# Mutating a minibinder against a Christiangramia STAS domain protein

The starting design was an 85-residue minibinder that laid an extended loop and two helices against its target, a STAS domain-containing protein from Christiangramia.

Target sequence: MSLNIYENEGVFELHGKVSSYNAEQVKKYFEIMLKMKSRVIINLTLLDNMDVSGVYAFYELLLHATAEGKYLTFKGANNPSLQVAFLNSGCNLFEFNYFQLSA

Starting binder sequence: NEEEEEEERRRRRRIFTIPDDMNNPTFIAATLENYFYQNVDDDDDDKKKAIKKKAIDVAMDEVKDSPPEAKAAIIKALEEFLSAR

Here is the predicted structure of the unmutated complex.
Amino acid sequence: MSLNIYENEGVFELHGKVSSYNAEQVKKYFEIMLKMKSRVIINLTLLDNMDVSGVYAFYELLLHATAEGKYLTFKGANNPSLQVAFLNSGCNLFEFNYFQLSA
Amino acid sequence: NEEEEEEERRRRRRIFTIPDDMNNPTFIAATLENYFYQNVDDDDDDKKKAIKKKAIDVAMDEVKDSPPEAKAAIIKALEEFLSAR
């Protein structure tokens, strides 16, 4: 049930699982990173699993970053492990990347 | 090859493990301490002071509405890198 975060220059690669057991900590971690940095890229390509709690935590984080004028994007749209969570939550995090990039 | 080895070394330096059910004050302090040590050059005193100040401001803001035990835990956790000059 643990989650490891590998960080390099504002790119955060997540390994393991995001669930109700750690979703609040994950959200808090990135809220802090957004206060310390102006740019955060969350790479979900190698994430093994995520549930509805994880999706909502990242969604709230995205709304927070947008309201603060901070850059937050997600990578890993082709990770099949995320599909069930997006369907069950009714929220696809990568659709918000689309809206932020529409110019 | 050398590119893969260098990237792997950088990955190992920046690993942070998100615990299950860790209380927020301890987690906030650990996160900020890790950020400080990963992002501060030893020979840049002005940058050290700026990052310490920002980390303190962020930590105190995160716990401003929290119980006294949360505030005490943050202060305790921050004392180590606050007292380092």
């Amino acid at each position: 049930m643990s989650l490891n975060i590998y960080e390099n220059e504002g790119v955060f690669e997540l390994h393991g699982k995001v669930s109700s057991y750690n979703a609040e900590q994950v959200k808090k971690y990135f809220e802090i990173m957004l206060k310390m940095k102006s740019r955060v890229i969350i790479n979900l390509t190698l994430l093994d699993n995520m549930d509805v709690s994880g999706v909502y935590a990242f969604y709230e984080l995205l709304l927070h970053a947008t309201a603060e004028g901070k850059y937050l994007t997600f990578k890993g749209a082709n990770n099949p492990s995320l599909q069930v969570a997006f369907l069950n939550s009714g929220c696809n995090l990568f659709e918000f990347n689309y809206f932020q990039l529409s110019a | 090859n050398e590119e893969e080895e260098e990237e792997e070394r950088r990955r190992r330096r920046r690993i942070f493990t998100i615990p299950d059910d860790m209380n927020n004050p301890t987690f906030i302090a650990a996160t900020l301490e890790n950020y400080f040590y990963q992002n501060v050059d030893d020979d840049d005193d002005d940058k050290k002071k700026a990052i310490k100040k920002k980390a303190i401001d962020v930590a105190m803001d995160e716990v401003k509405d929290s119980p006294p035990e949360a505030k005490a835990a943050i202060i305790k956790a921050l004392e180590e890198f606050l007292s380092a000059r």

All structures and outcomes here were computed rather than measured, so the effects on binding, however reasonable, remain predictions. Target residues are labelled as such, and all others belong to the binder.

The loop ran along the target's N-terminal strand, where Phe16 and Ile18 made backbone hydrogen bonds to target Ile5 and Leu3, respectively. Helix 2 set Phe27, Ile28, Thr31, Leu32 and Tyr35 against a helical face that included target Tyr29, Ile32, Met33 and Met36. From helix 3, Lys54 and Val58 also reached target Met36, while Asp61 and Glu62 formed salt bridges with target lysines. Each mutant was made from, and compared with, the best design so far, called the parent.

## p.Arg14His/p.Phe16Tyr

The calculation disfavored p.Arg14His/p.Phe16Tyr. In the parent's loop, Arg14 lay against target Glu7 and Asn8, and Phe16 against target Tyr29. The mutant could not be placed reliably on the target. Either the shorter, mostly neutral histidine or the added tyrosine hydroxyl might have been responsible.

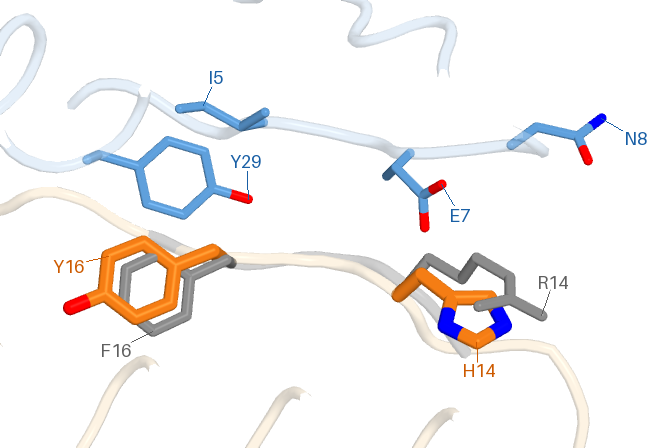
p.Arg14His/p.Phe16Tyr, with old side chains in gray, new ones in orange, and target Ile5, Glu7, Asn8 and Tyr29 in blue. In every panel, a dashed line is a polar contact in that particular model; the description keeps to bonds found in a majority of the models.

## p.Leu32Met/p.Glu62Ala

The p.Leu32Met/p.Glu62Ala pair was predicted to destabilize the complex. Leu32 had nestled against target Ile32 and Met36, while Glu62 bridged target Lys28 and Lys35. Alanine cannot form those salt bridges, and methionine is more flexible than leucine, but without a dependable model of the mutant complex the cause stayed open.

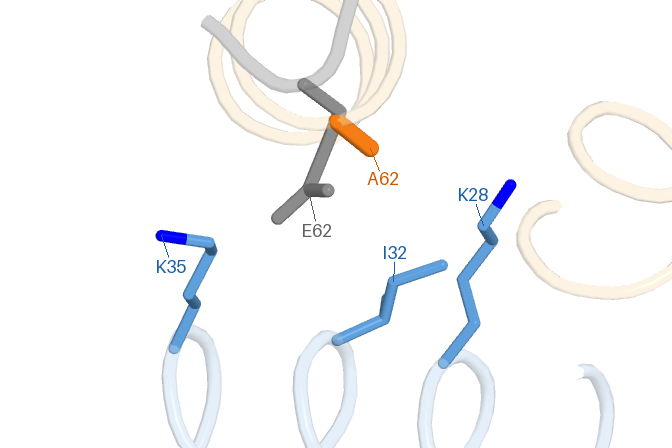
p.Glu62Ala beside target Lys28, Ile32 and Lys35.

## p.Ile15Asn/p.Phe27Gln

Combining p.Ile15Asn/p.Phe27Gln was predicted to be damaging. Ile15 had rested on target Tyr6, and Phe27 on target Gln25, Lys28 and Tyr29. The mutant's position was uncertain, though trading hydrophobic side chains for amides plausibly weakened packing in the loop, helix 2 or both.

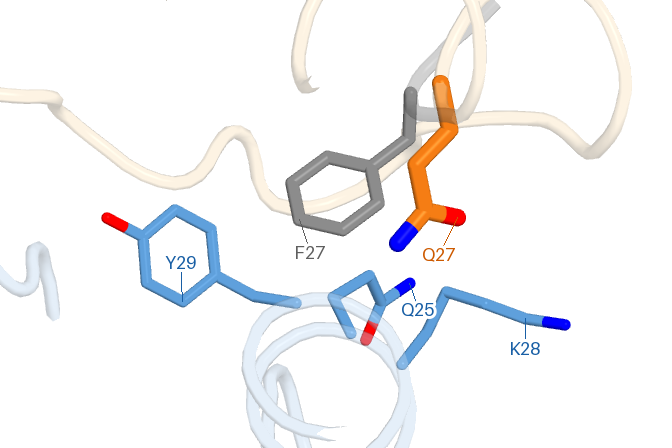
p.Phe27Gln with target Gln25, Lys28 and Tyr29.

## p.Phe16Met/p.Tyr35Ile

The p.Phe16Met/p.Tyr35Ile mutant was disfavored. It removed the aromatic rings that had met target Tyr29 from the loop and target Met33, Met36 and Lys37 from helix 2. No trustworthy arrangement emerged, so a poorer fit of the replacements was only an inference.

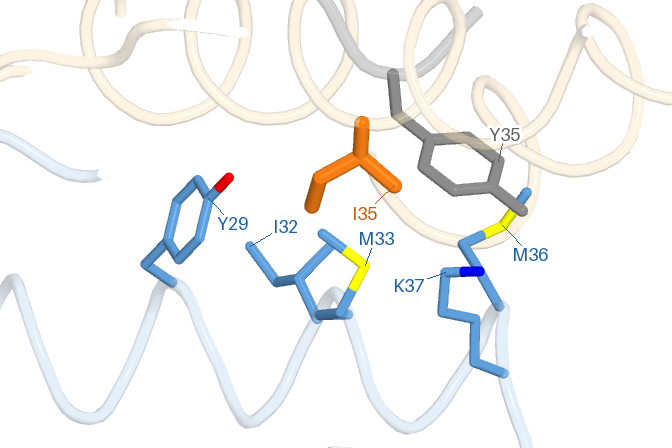
p.Tyr35Ile near target Met33, Met36 and Lys37.

## p.Pro19Ala/p.Leu32Pro

The calculation strongly disfavored p.Pro19Ala/p.Leu32Pro. Pro19, in the loop, had only grazed target Asn22 and Gln25, whereas Leu32 had sat on target Ile32 and Met36. The mutant's binding mode was unresolved. Proline lacks the backbone NH that a helix needs and may have distorted helix 2, while alanine may have loosened the loop.

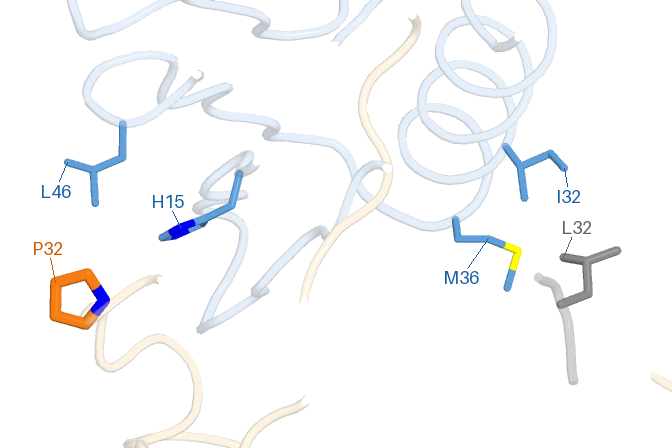
p.Leu32Pro overlaid on the parent's pose, near target Ile32 and Met36.

## p.Arg14Lys/p.Ile28Leu/p.Val58Ala/p.Glu62Gln

A less stable complex was predicted for p.Arg14Lys/p.Ile28Leu/p.Val58Ala/p.Glu62Gln. The first two mutations were conservative, at positions facing target Glu7 and Ile32, respectively. The others trimmed the side chain against target Lys35 and Met36 and neutralized the partner of target Lys28 and Lys35. No reliable geometry was obtained, and the effects could not be separated.

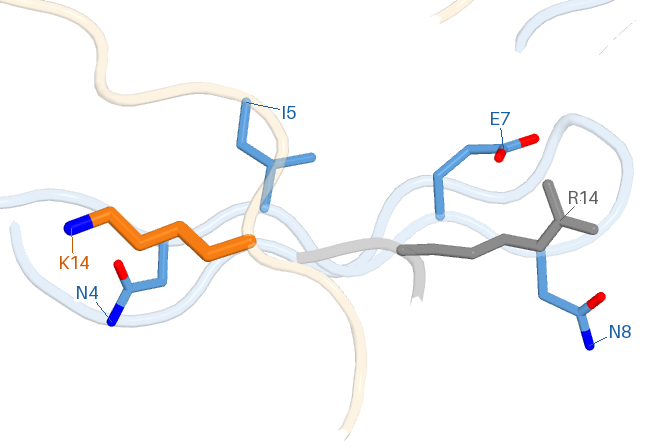
p.Arg14Lys overlaid on the parent's pose, near target Glu7 and Asn8.

## p.Val58Asn/p.Glu62Asp

In helix 3, p.Val58Asn/p.Glu62Asp was predicted to be damaging. Asparagine put a polar group where valine had met target Lys35 and Met36. Aspartate kept the negative charge but had less reach toward target Lys28 and Lys35. Either could have mattered, although the new contacts could not be established.

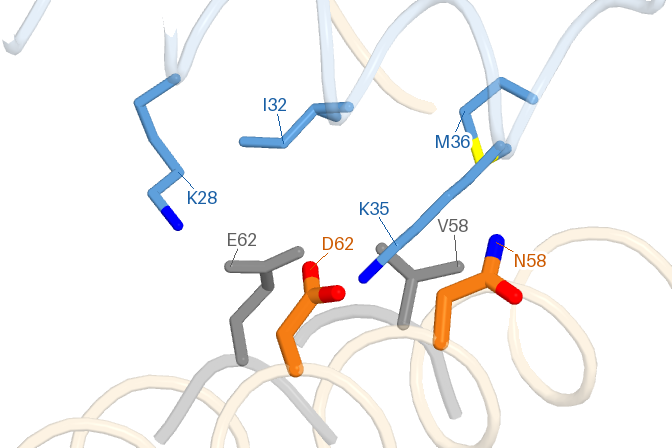
p.Val58Asn/p.Glu62Asp overlaid on the parent's pose, with target Lys28, Ile32, Lys35 and Met36.

## p.Val58Ile/p.Glu62Gln

The p.Val58Ile/p.Glu62Gln mutant was also disfavored. Position 58, previously against target Lys35 and Met36, stayed hydrophobic this time, yet the binder again had no well-defined placement. Losing the Glu62 charge was a plausible cause, as was crowding by the larger isoleucine.

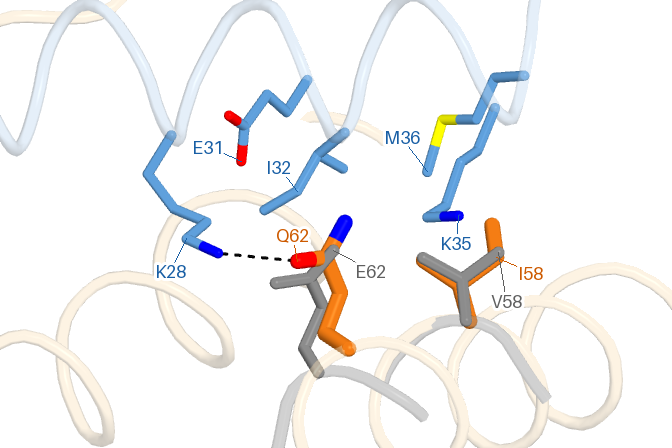
p.Val58Ile/p.Glu62Gln among target Lys28, Glu31, Lys35 and Met36.

## p.Ile15Pro/p.Ala55Ile

The p.Ile15Pro/p.Ala55Ile pair was predicted to stabilize the complex greatly, and this mutant became the parent. Pro15 kept the contact with target Tyr6 and added target Asn4, while Ile55 in helix 3, like the alanine before it, only brushed target Met36. Elsewhere, Arg14 left target Glu7, and Glu62 no longer sat near the like charge of target Glu31. Proline may have stiffened the loop just ahead of its backbone pairing with the target strand, but neither mutation was tested alone.

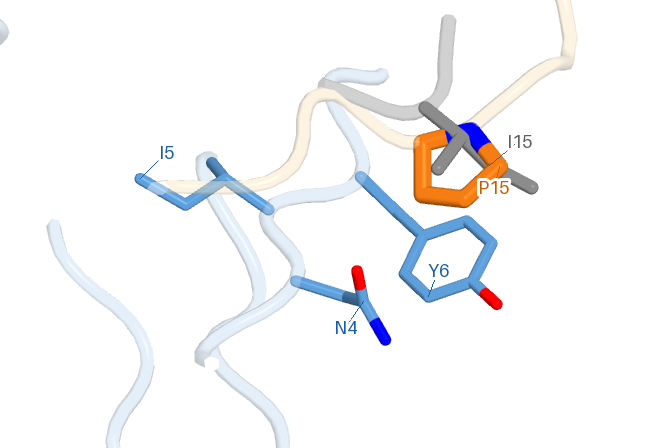
p.Ile15Pro beside target Asn4, Ile5 and Tyr6.

## p.Pro19Asn/p.Thr31Val

The calculation disfavored p.Pro19Asn/p.Thr31Val. Val31 retained threonine's contacts with target Tyr29 and Ile32, and Asn19 remained peripheral. However, Pro15 lost target Asn4, Ile18 lost target Tyr29, and Asn39 lost a hydrogen bond to target Lys37. Gains elsewhere, including a salt bridge from Arg13 to target Glu7, apparently did not compensate.

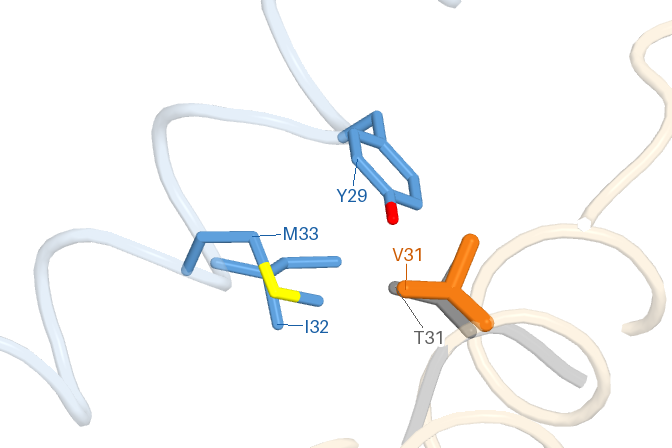
p.Thr31Val with target Tyr29, Ile32 and Met33.

## p.Pro19Asp

On its own, p.Pro19Asp was predicted to be severely damaging. Like proline, aspartate scarcely reached target Gln25, yet Pro15 again parted from target Asn4 and Ile18 from target Tyr29. The same losses with asparagine and aspartate suggested that Pro19 held the loop in shape for its neighbors.

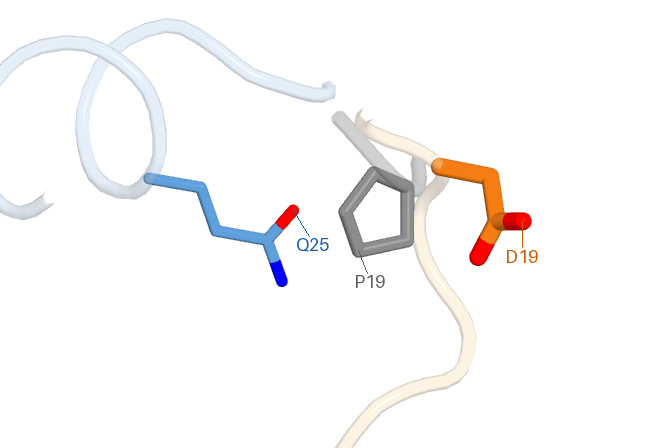
p.Pro19Asp next to target Gln25.

## p.Phe27Tyr/p.Glu62Arg

The p.Phe27Tyr/p.Glu62Arg mutant was heavily disfavored. It put a positive charge where Glu62 had paired with target Lys28 and Lys35, and a hydroxyl on the ring facing target Gln25, Lys28 and Tyr29. Repulsion seemed a likely contributor, but the modelled complex was too uncertain to confirm it.

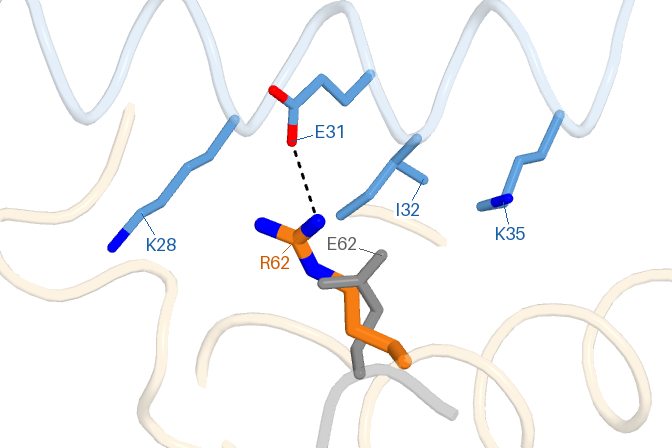
p.Glu62Arg among target Lys28, Glu31, Ile32 and Lys35.

## p.Asp20Thr

The calculation favored p.Asp20Thr, which was carried forward. In the parent's loop, Asp20 had only skimmed target Tyr21, Asn22 and Gln25, whereas threonine settled against target Tyr21. A neutral side chain with a methyl group probably suited that aromatic neighbor better than a carboxylate, which is costly to strip of water.

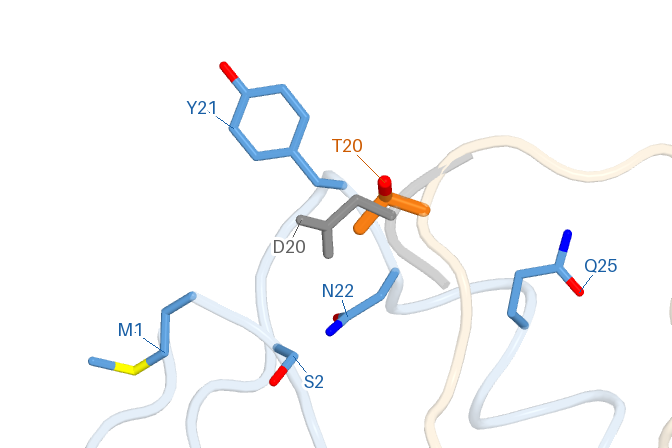
p.Asp20Thr near target Tyr21, Asn22 and Gln25.

## p.Thr17Arg/p.Glu62Tyr

Marked destabilization was predicted for p.Thr17Arg/p.Glu62Tyr. The loop's hydrogen bond from Thr17 to target Asn4 gave way to glancing contacts by arginine. Tyr62 lay against target Lys28, Ile32 and Lys35 but could not replace glutamate's salt bridges. Both sites thus lost polar interactions, for which bulk seemed a poor substitute.

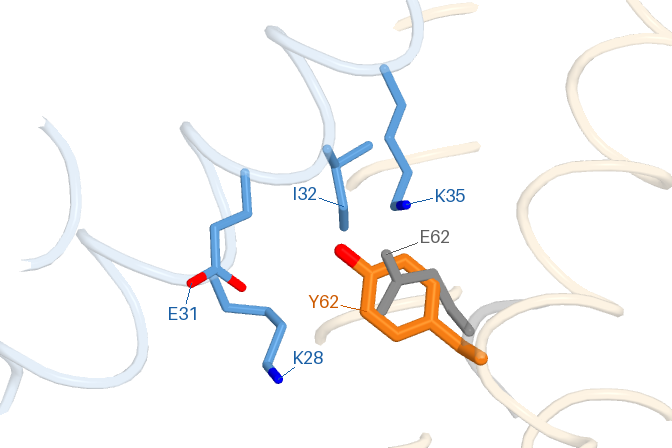
p.Glu62Tyr with target Lys28, Glu31, Ile32 and Lys35.

## p.Thr20Val/p.Tyr35Val/p.Gln38Glu/p.Glu62Gln

The p.Thr20Val/p.Tyr35Val/p.Gln38Glu/p.Glu62Gln mutant was strongly disfavored. Val20 still met target Tyr21. Val35 kept target Met33 and Met36, but both it and Asn39 lost contact with target Lys37. In helix 2, Glu38 brought a negative charge close to target Glu7, while Gln62 exchanged the salt bridges for a hydrogen bond to target Lys28. Poorer electrostatics across these sites was a reasonable explanation.

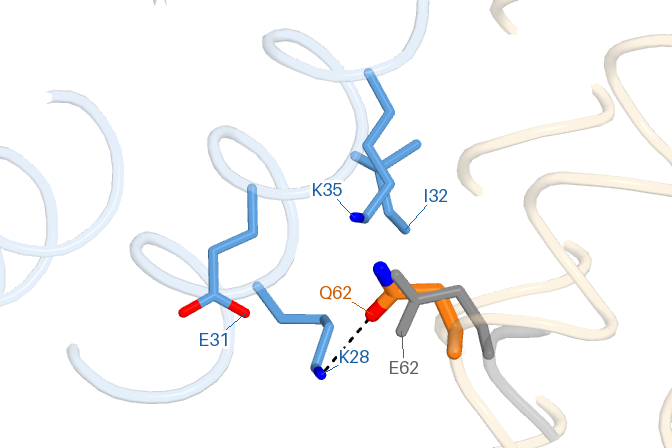
p.Glu62Gln beside target Lys28, Glu31, Ile32 and Lys35.

## p.Thr17Trp/p.Ile18Val/p.Met22Leu/p.Phe27Val

Together, p.Thr17Trp/p.Ile18Val/p.Met22Leu/p.Phe27Val were predicted to be highly damaging. Trp17 lost the hydrogen bond to target Asn4. Val18 gave up the backbone pairing with target Leu3 and the packing against target Leu3 and Tyr29, while Val27 made no lasting contact. Leu22 gained target Lys28, but Thr20 left target Tyr21. The combined losses suggested a looser hold on both the target's strand and its helix.

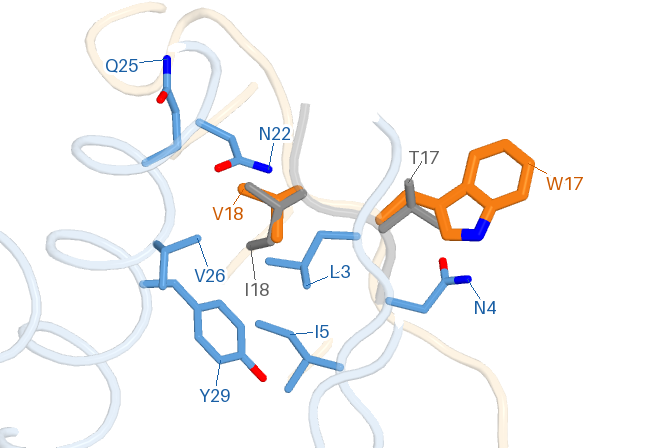
p.Thr17Trp/p.Ile18Val with target Leu3, Asn4, Ile5, Val26 and Tyr29.

## p.Ser66Met

The single mutation p.Ser66Met was disfavored. Neither serine nor methionine at this loop position consistently touched the target, so the contacts did not explain the result.

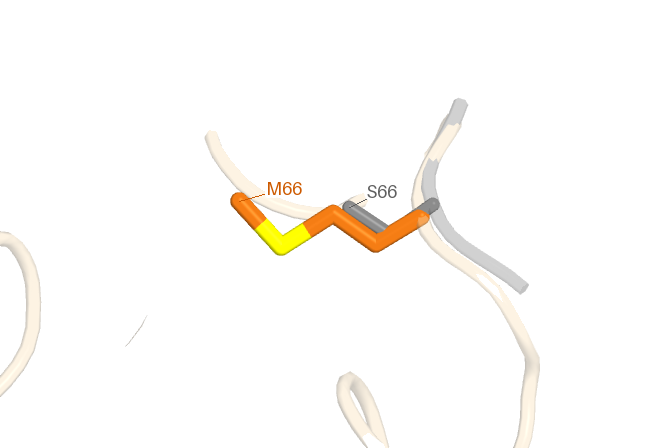
p.Ser66Met, with no target residue close enough to draw.

## p.Glu8Arg/p.Ala29Ile/p.Thr31Ile/p.Tyr35Gln

The p.Glu8Arg/p.Ala29Ile/p.Thr31Ile/p.Tyr35Gln combination was predicted to be advantageous and gave the new parent. Gln35 stayed against target Met33 and Met36 while forming hydrogen bonds to target Glu7 and Lys37. Ile31 offered a more hydrophobic surface to the same partners as threonine, target Tyr29 and Ile32. Positions 8 and 29, in helices 1 and 2, remained outside the interface. Meanwhile, Phe27 lost target Tyr29, and Ile28 and Leu32 lost target Ile32. The new hydrogen bonds and the isoleucine at 31 may have outweighed these losses, but no mutation could be credited individually.

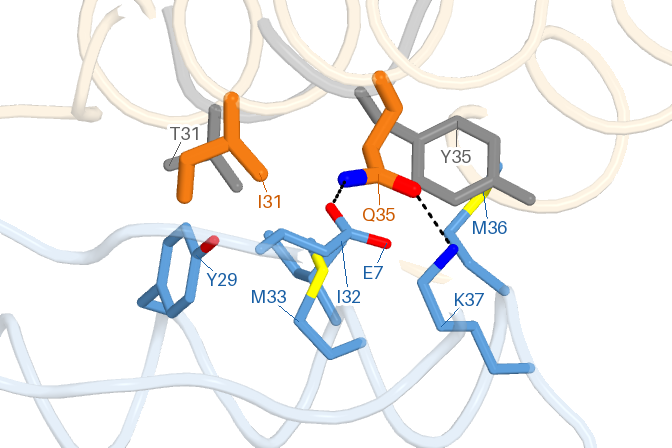
p.Thr31Ile/p.Tyr35Gln among target Glu7, Tyr29, Ile32, Met33, Met36 and Lys37.

## p.Arg9Glu

The charge reversal p.Arg9Glu was predicted to be tolerated, with essentially no change, and the parent was retained. This helix 1 position made no persistent target contact with either side chain, consistent with a neutral result.

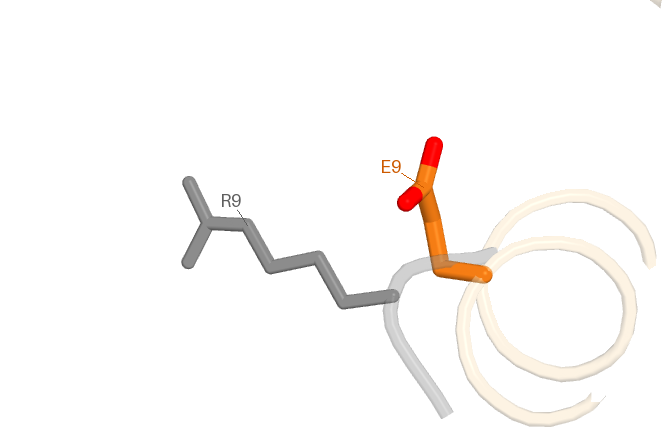
p.Arg9Glu, with no target residue near enough to show.

## The resulting design and the target's preferences

The best design overall carried p.Glu8Arg/p.Ile15Pro/p.Asp20Thr/p.Ala29Ile/p.Thr31Ile/p.Tyr35Gln/p.Ala55Ile. The calculation strongly favored it over the start, and its interface was modelled with confidence.

Final binder sequence: NEEEEEERRRRRRRPFTIPTDMNNPTFIIAILENQFYQNVDDDDDDKKKAIKKKIIDVAMDEVKDSPPEAKAAIIKALEEFLSAR

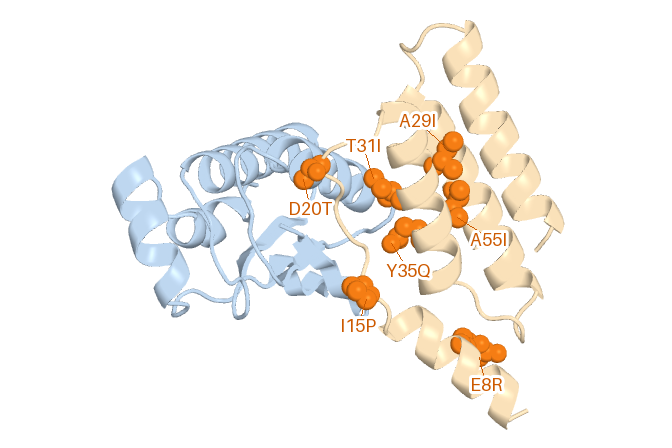
The whole final complex, with the target in pale blue, the binder in pale orange and side chains that differ from the start as orange spheres.

Along the target's strand, the predictions favored a loop that paired its backbone through Phe16 and Ile18, with Thr17 hydrogen bonding to target Asn4 and hydrophobic Ile18 spanning strand and helix. Prolines at 15 and 19 probably supported that shape, and threonine was preferred to aspartate at 20, beside target Tyr21. Of these, only Pro19 and Thr20 were backed by single mutations.

Against the target's helix, the favored design used hydrophobic side chains at 27, 31, 32 and 58, plus a glutamine at 35 that combined packing with hydrogen bonds. At the rim, Lys54 bonded to the backbone of target Lys35, Asp61 paired with that lysine's side chain, and Glu62 bridged target Lys28 and Lys35.

The predictions argued against replacing Pro19 and, less directly, against bulky residues at 17, smaller ones at 18 or 27, proline at 32, or an acid at 38 beside target Glu7. They also favored keeping a long acidic side chain at 62: every mutant that replaced Glu62 was disfavored, although each carried other mutations too.